# Antibody recognition of a Xenorhabdus DUF3168 domain-containing protein

The target was a DUF3168 domain-containing protein from Xenorhabdus: MTDGDLFTLLVPVLPGRVFPYLIPQTERKTAAPWCVFSTYSIYTDVLSGQSVKMTRVQIDAYAPGLDDADRICGDAFSAIKTLQPFEVERENSYENDTGLYRATVEFKIYS

The starting antibody Fv, numbered sequentially along each chain, was: VH: QVQLVQSGAEVKKPGASVKVSCKAFGYTSLYNFMHWVRQAPGQGLEWVGWIFLKFGLANYAQKFQGRVTMTRDTSISTAYMELSRLRSDDTAVYYCARSEFVDNIMAIWGQGTMVTVSS VL: DIQMTQSPSSVSASVGDRVTIACRASESRYIQANWYQQRPGKAPQLLIYATSSLESGVPSRFSGSGSGTDFTLTINSLQPEDFATYYCQQTFLTPETFGGGTKLEIK

Here is the predicted structure of the unmutated complex.
């Protein structure tokens, strides 16, 4: 599973407003809502000589309203359920720098 | 500044296919959508679909599903829309449209390609 | 699919008039509207994005507003070059959908 595979699953949730890691700086101000994802992979060697890859995924949805941010985050999680996520955590917060609500889902997948 | 230049007018018979090209000049970020929009004579704008240029992921309006294919060749900054099993009501100007930015806003439009379907 | 219902279908107005064009989405969500101007024989041009943001180079007499399902384009102090057809569009969900258009005729 690559960042491109994850992006492909997420794009239909919010077309043109899904970004890997951070929002690109542009001359046109990006209007909410938008969605950002990030990944981190760990390879664990076992005594059999095999490596096990576990990827931690974080998806953040930003919106002017809490209900909208939460709904987008839920739609994003539904879009990736085919990856068989486990250890799922959800958190909502308010980001002072942007003045937006943020809904976050974090989970792990084996690839 | 980005400019979109489309292929020339086409005249086709019912049942044929047409492939319209849209070449981008200037800045050509692949992290963008190319939209296709058509306009029948005297009618409004009708969205046909988009292709995300980086990955080639396409999404089509239900009306065109099964008859349209959108592709791109990133090496020549060109997107394509192919429409098959043409009917007379497919007669329209076909536009490509995109943004300079990583968004799905149709800020930059091609000049349009007239496709005429007649017996 | 989100349908965009645009009204009026046409309007006649004089130079200097204020014109308001309405667009209604079939669903209440976090929808944003874009607005386009199309002059006869030309490709559409973006006027307003994200409901109320003015695209670079567009005269300040154009403004957009709205929330929920209801969106408006306002042209203050109508000019002769504003003769065109205007379209709204939603881009939140695929398929992206346009309103039916409003033809603005200058008296």
């Amino acid at each position: 599973m690559t960042d491109g595979d994850l992006f492909t699953l997420l794009v239909p949730v919010l077309p043109g407003r899904v970004f890997p890691y951070l929002i690109p700086q542009t001359e046109r101000k990006t209007a909410a809502p938008w969605c950002v994802f990030s990944t981190y992979s760990i390879y664990t060697d076992v005594l059999s000589g095999q490596s096990v890859k576990m990827t931690r995924v974080q998806i953040d949805a930003y919106a002017p309203g809490l209900d909208d941010a939460d709904r987008i985050c839920g739609d994003a999680f539904s879009a990736i359920k085919t990856l068989q996520p486990f250890e799922v955590e959800r958190e909502n917060s308010y980001e002072n720098d942007t003045g937006l609500y943020r809904a976050t889902v974090e989970f792990k997948i084996y690839s | 500044q980005v400019q979109l230049v489309q292929s020339g007018a086409e005249v086709k018979k019912p049942g044929a296919s047409v492939k319209v090209s849209c070449k981008a000049f200037g800045y050509t970020s692949l992290y963008n959508f190319m939209h296709w929009v058509r306009q029948a004579p005297g009618q409004g704008l009708e969205w046909v679909g988009w292709i995300f240029l980086k990955f080639g992921l396409a999404n089509y309006a239900q009306k065109f599903q099964g008859r349209v294919t959108m592709t791109r060749d990133t090496s020549i900054s060109t997107a394509y829309m192919e429409l098959s099993r043409l009917r007379s009501d497919d007669t329209a100007v076909y536009y490509c449209a995109r943004s300079e930015f990583v968004d799905n806003i149709m800020a930059i439009w091609g000049q349009g390609t007239m496709v005429t379907v007649s017996s | 699919d989100i349908q965009m219902t645009q009204s009026p279908s046409s309007v006649s107005a004089s130079v200097g008039d204020r014109v308001t064009i309405a667009c209604r989405a079939s669903e209440s969500r976090y929808i944003q509207a874009n607005w386009y101007q199309q002059r006869p024989g030309k490709a559409p041009q973006l006027l307003i994005y994200a409901t109320s943001s003015l695209e670079s180079g567009v005269p300040s007499r154009f403004s957009g507003s709205g929330s929920g399902t209801d969106f408006t384009l306002t042209i203050n102090s109508l000019q002769p070059e504003d003769f065109a057809t205007y379209y709204c569009q939603q881009t939140f969900l695929t398929p992206e959908t346009f309103g039916g258009g409003t033809k603005l005729e200058i008296k």

All structures and binding effects were computed rather than measured, and may be mistaken.

## The Pro15 loop, Arg28 and their surroundings

The first mutant combined heavy-chain F33M and light-chain T94S. Phe33, in CDR-H1, lay against target Val11, Pro15 and Gly16, while Thr94, in CDR-L3, grazed target Pro15. The prediction was far worse binding than the start, which remained the running best. No reliable binding geometry emerged, and this pairing could not show which mutation was responsible.

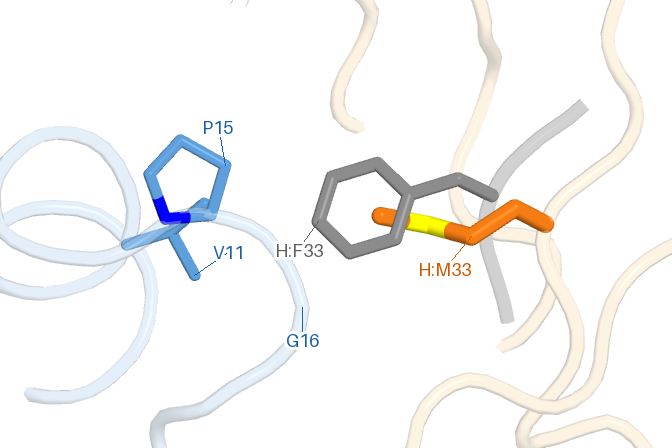
Heavy-chain F33M beside target Val11, Pro15 and Gly16, with the old side chain gray, the new one orange and target residues blue. Dashes in these pictures mark polar contacts in a single prediction; the text goes by what most predictions agree on, which may be fewer bonds.

Light-chain Y49Q replaced a framework tyrosine that rested on target Arg28. The computed result for binding was a large loss relative to the running best. The complex could not be modelled with confidence. An aromatic face suits arginine's flat, charged group, and glutamine probably could not supply that support.

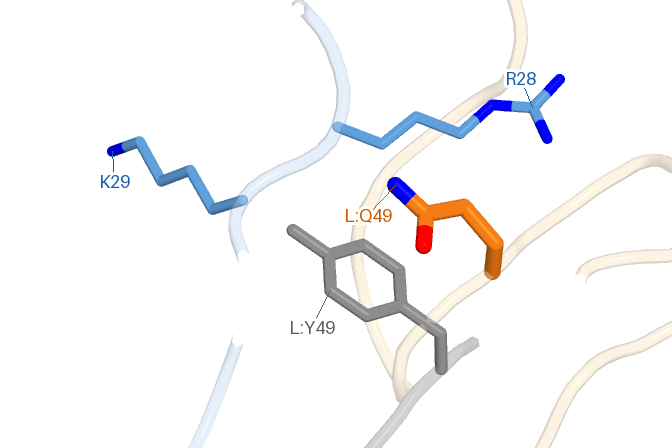
Light-chain Y49Q with target Arg28 and Lys29.

Heavy-chain F55Y and V102Y came together. Phe55, in CDR-H2, touched target Gly4 and Phe7, and Val102, in CDR-H3, touched target Phe19 and Pro24. With both mutations, the running best was roughly matched in predicted binding, and neither was kept. The tyrosines preserved those contacts and Tyr102 also reached target Thr26, but light-chain Gln32 lost its hydrogen bond to the target Ala32 backbone. Both sites apparently had room for more bulk.

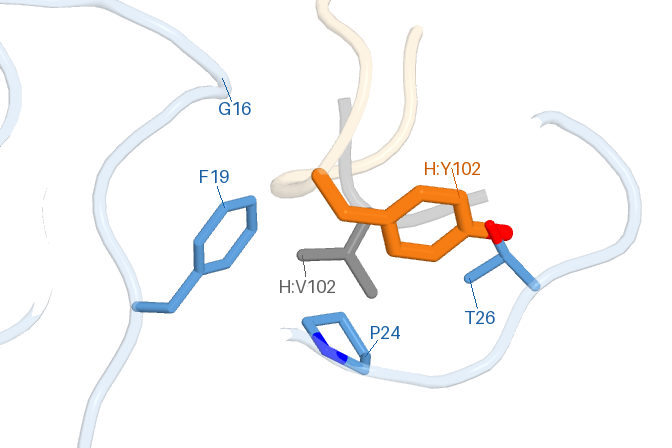
Heavy-chain V102Y with target Phe19, Pro24 and Thr26.

Heavy-chain F33M was then tried alone, again removing the ring from target Val11, Pro15 and Gly16. Once it was introduced, the antibody became a far weaker binder in the prediction. It found no convincing placement, so this mutation sufficed to explain the first mutant. Flexible methionine was probably a poor substitute for a rigid ring against this loop.

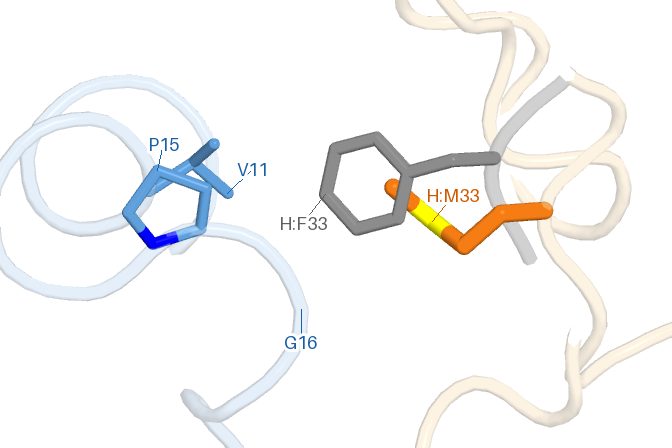
Heavy-chain F33M with target Val11, Pro15 and Gly16.

## The helices at Phe7 and Asp68, and the surface between

The next mutant paired heavy-chain L57A with light-chain Y30K. Leu57, in CDR-H2, touched target Thr8, while Tyr30, in CDR-L1, lay against target Leu14, Pro33, Asp68, Arg71 and Ile72. The pair was expected to leave the antibody better able to bind, and this mutant became the running best. The antibody shifted on the target: Ala57 met target Phe7, and Lys30 formed a salt bridge with target Asp68. Heavy-chain Phe33 exchanged target Val11 for Phe19, and heavy-chain Phe52 reached target Pro20. The new seating may have supplied the gain, but neither mutation could yet be credited.

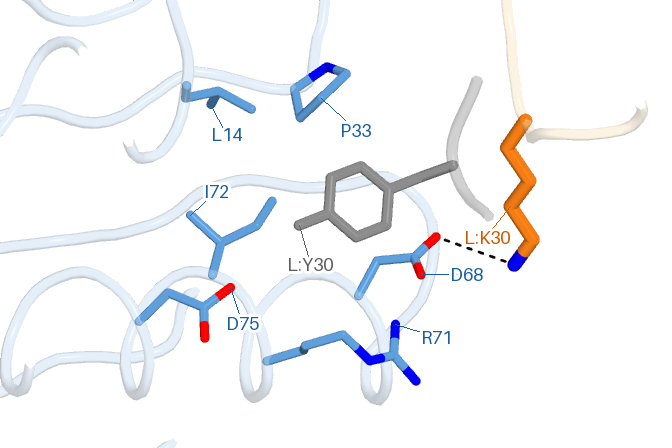
Light-chain Y30K with target Leu14, Pro33, Asp68, Arg71 and Ile72.

The binder was next changed by light-chain S53T and T91I. Ser53, in CDR-L2, hydrogen-bonded to target Thr30, and Thr91, in CDR-L3, brushed target Arg17. What followed for predicted binding was severe impairment. No dependable complex was obtained. Either the extra methyl at 53 or the larger, nonpolar side chain at 91 might have crowded a polar neighbour.

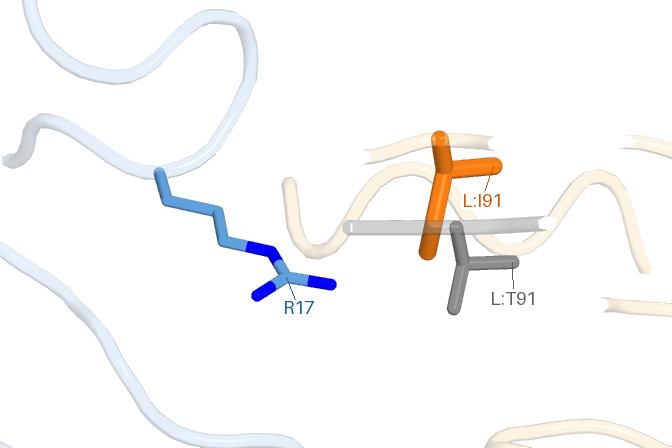
Light-chain T91I with target Arg17.

Heavy-chain F55N was combined with light-chain L93N. Phe55 now covered target Asp3, Gly4, Phe7 and Pro20, whereas Leu93, in CDR-L3, had no lasting contact. The computed verdict on binding was far worse. The mutant's placement was uncertain. Losing the aromatic cover seemed the likelier cause, although the mutations were not separated.

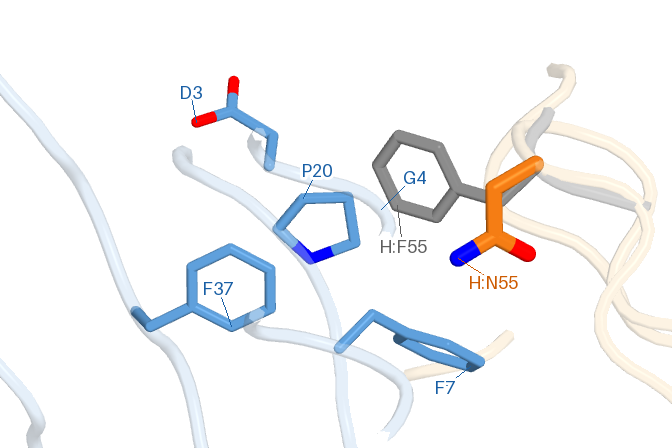
Heavy-chain F55N, laid onto the earlier design's pose, with target Asp3, Gly4, Phe7 and Pro20.

Heavy-chain F55V alone put a small hydrophobic residue in place of that same ring over target Phe7 and Pro20. The result was a large loss of predicted binding relative to the running best. Again no trustworthy geometry emerged. Given the earlier tolerance of tyrosine, the site appeared to need an aromatic ring's breadth, beyond mere hydrophobicity.

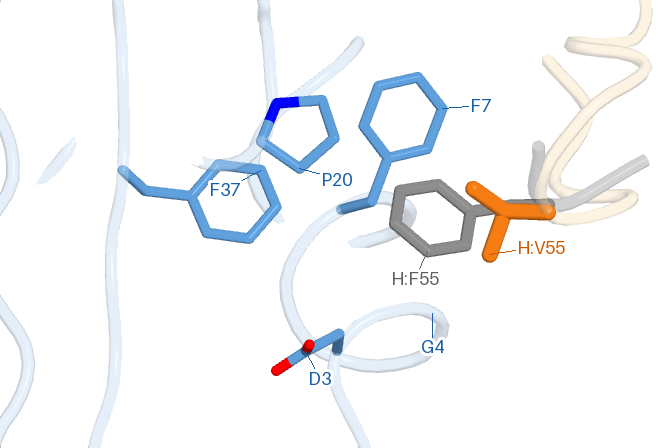
Heavy-chain F55V with target Asp3, Gly4, Phe7 and Pro20.

Heavy-chain V102L lengthened a side chain that rested on target Phe19. The running best was about equalled in modelled binding, and valine stayed. Leu102 added target Leu22, but other contacts lapsed, including the hydrogen bond from light-chain Ser53 to target Thr30. Gains and losses may have cancelled.

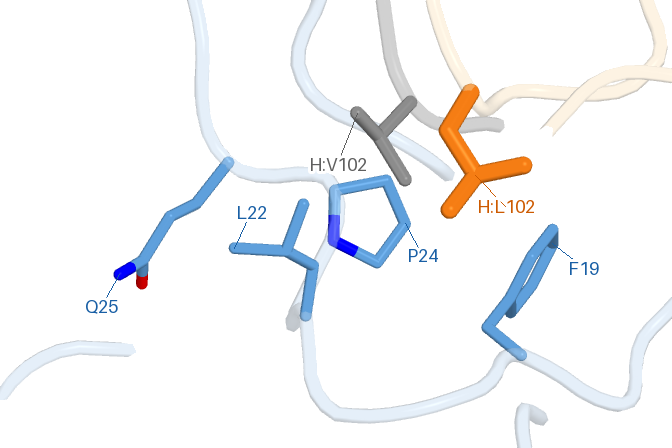
Heavy-chain V102L with target Phe19, Leu22, Pro24 and Gln25.

Heavy-chain F33L replaced the ring that now touched target Phe7, Gly16 and Phe19. With leucine introduced, the antibody became a far weaker predicted binder. Its contacts could not be reliably assigned. Like methionine, leucine is hydrophobic but has no flat face, suggesting that shape mattered here.

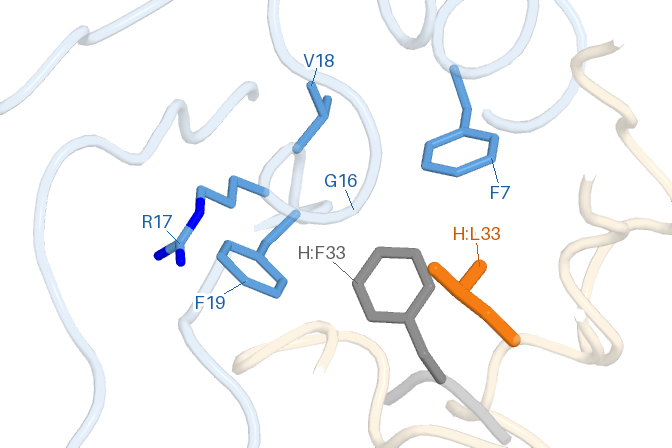
Heavy-chain F33L with target Phe7, Gly16 and Phe19.

Light-chain K30Y returned tyrosine in place of the lysine paired with target Asp68. It was predicted to leave the antibody better able to bind, and was carried forward. Tyr30 lay against target Pro33, Pro64 and Asp68 and hydrogen-bonded to the aspartate, while light-chain Arg29 took over the salt bridge. The loop thus seemed to gain packing without sacrificing charge pairing. This running best differed from the start only by heavy-chain L57A, which pointed to alanine as the source of the earlier gain.

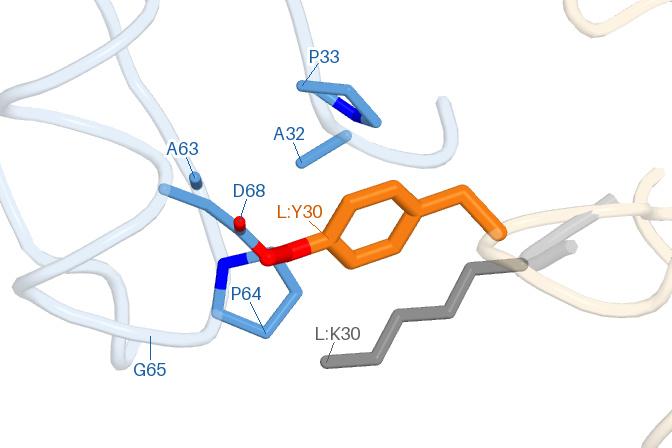
Light-chain K30Y, with the old binder laid onto the new pose, beside target Pro33, Pro64 and Asp68.

## The Thr26 to Lys29 stretch and Arg17

The binder was changed by heavy-chain F101G, removing a CDR-H3 ring that leaned on target Glu27 and Arg28. What followed was enhanced predicted binding, and this mutant became the running best. Gly101 only skimmed target Phe19, Pro24 and Thr26, but heavy-chain Val102 gained target Arg17 and Ile23, and heavy-chain Phe52 gained target Phe19. Heavy-chain Asp103 gave up its salt bridge to target Arg28. Glycine's small size or flexible backbone probably let its neighbours settle more favorably.

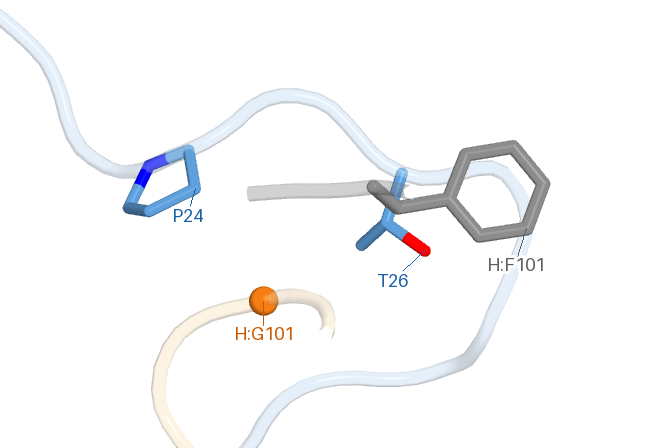
Heavy-chain F101G, with the old binder laid onto the new pose, beside target Pro24 and Thr26.

Heavy-chain G101Q placed a polar side chain where glycine had skimmed target Phe19, Pro24 and Thr26. The prediction was far worse binding, and glycine stayed. Gln101 hydrogen-bonded to target Thr26 and the Glu27 backbone, and heavy-chain Asp103 regained target Arg28. However, heavy-chain Trp50, Phe52 and Val102 lost target Phe7, Phe19 and Arg17, respectively. Like phenylalanine, glutamine seemed to make local contacts at the expense of better packing elsewhere.

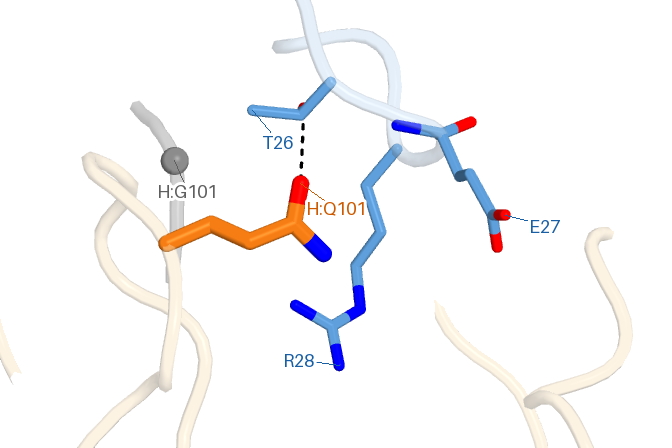
Heavy-chain G101Q, with the old binder laid onto the new pose, beside target Thr26, Glu27 and Arg28.

Light-chain S52D altered a CDR-L2 serine with no persistent target contact. The computed result for binding was approximate parity with the running best, and serine was retained. Asp52 formed a salt bridge with target Lys29, perhaps repaying only the cost of drawing both charges away from water.

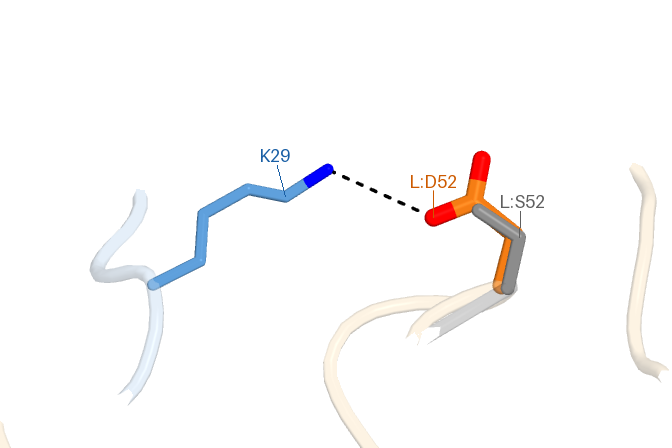
Light-chain S52D with target Lys29.

Light-chain T91S trimmed a residue whose backbone hydrogen-bonded to target Arg17. The running best was essentially matched as a predicted binder and stayed unchanged. Ser91 kept the bond, which did not involve the missing methyl. A small polar residue seemed sufficient.

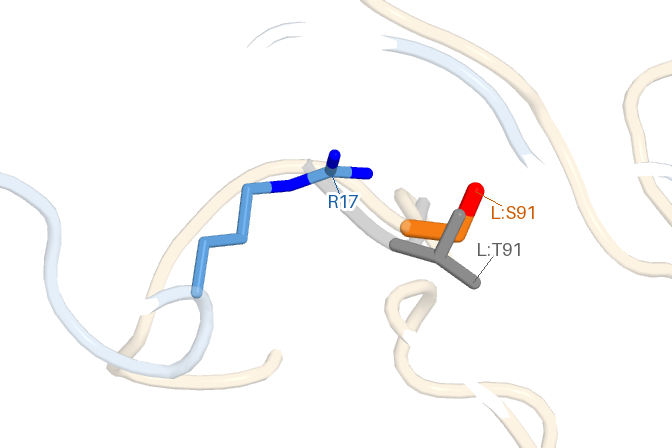
Light-chain T91S with target Arg17.

## The interface as a whole

The best design overall carried heavy-chain L57A and F101G and was predicted to bind far better than the start, through a confidently modelled interface. Its sequence was: VH: QVQLVQSGAEVKKPGASVKVSCKAFGYTSLYNFMHWVRQAPGQGLEWVGWIFLKFGAANYAQKFQGRVTMTRDTSISTAYMELSRLRSDDTAVYYCARSEGVDNIMAIWGQGTMVTVSS VL: DIQMTQSPSSVSASVGDRVTIACRASESRYIQANWYQQRPGKAPQLLIYATSSLESGVPSRFSGSGSGTDFTLTINSLQPEDFATYYCQQTFLTPETFGGGTKLEIK

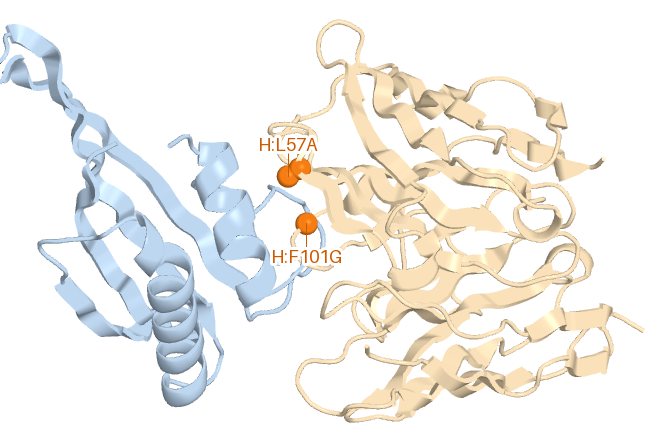
The final complex, with the target pale blue, the binder pale orange and heavy-chain L57A and F101G marked by orange spheres.

The predictions favored aromatic rings at heavy-chain 33, against target Gly16 and Phe19, and at heavy-chain 55, over the target Phe7 helix and Pro20. They favored tyrosine at light-chain 49, against target Arg28, and at light-chain 30, beside target Pro33, Pro64 and Asp68. Complementary charges accompanied this packing, though none was tested by mutation: heavy-chain Glu100 and light-chain Glu55 paired with target Arg28, heavy-chain Asp103 with target Arg17, and light-chain Arg29 with target Asp68.

Small residues were preferred at heavy-chain 57 and 101, while heavy-chain 102 tolerated larger hydrophobic side chains and light-chain 91 accepted threonine or serine. The predictions argued against nonaromatic replacements for the key rings, bulk at heavy-chain 101, and light-chain S53T together with T91I. They gave no reward for an added hydrogen bond or salt bridge as such, and favored side chains that left room for the surrounding interface to pack.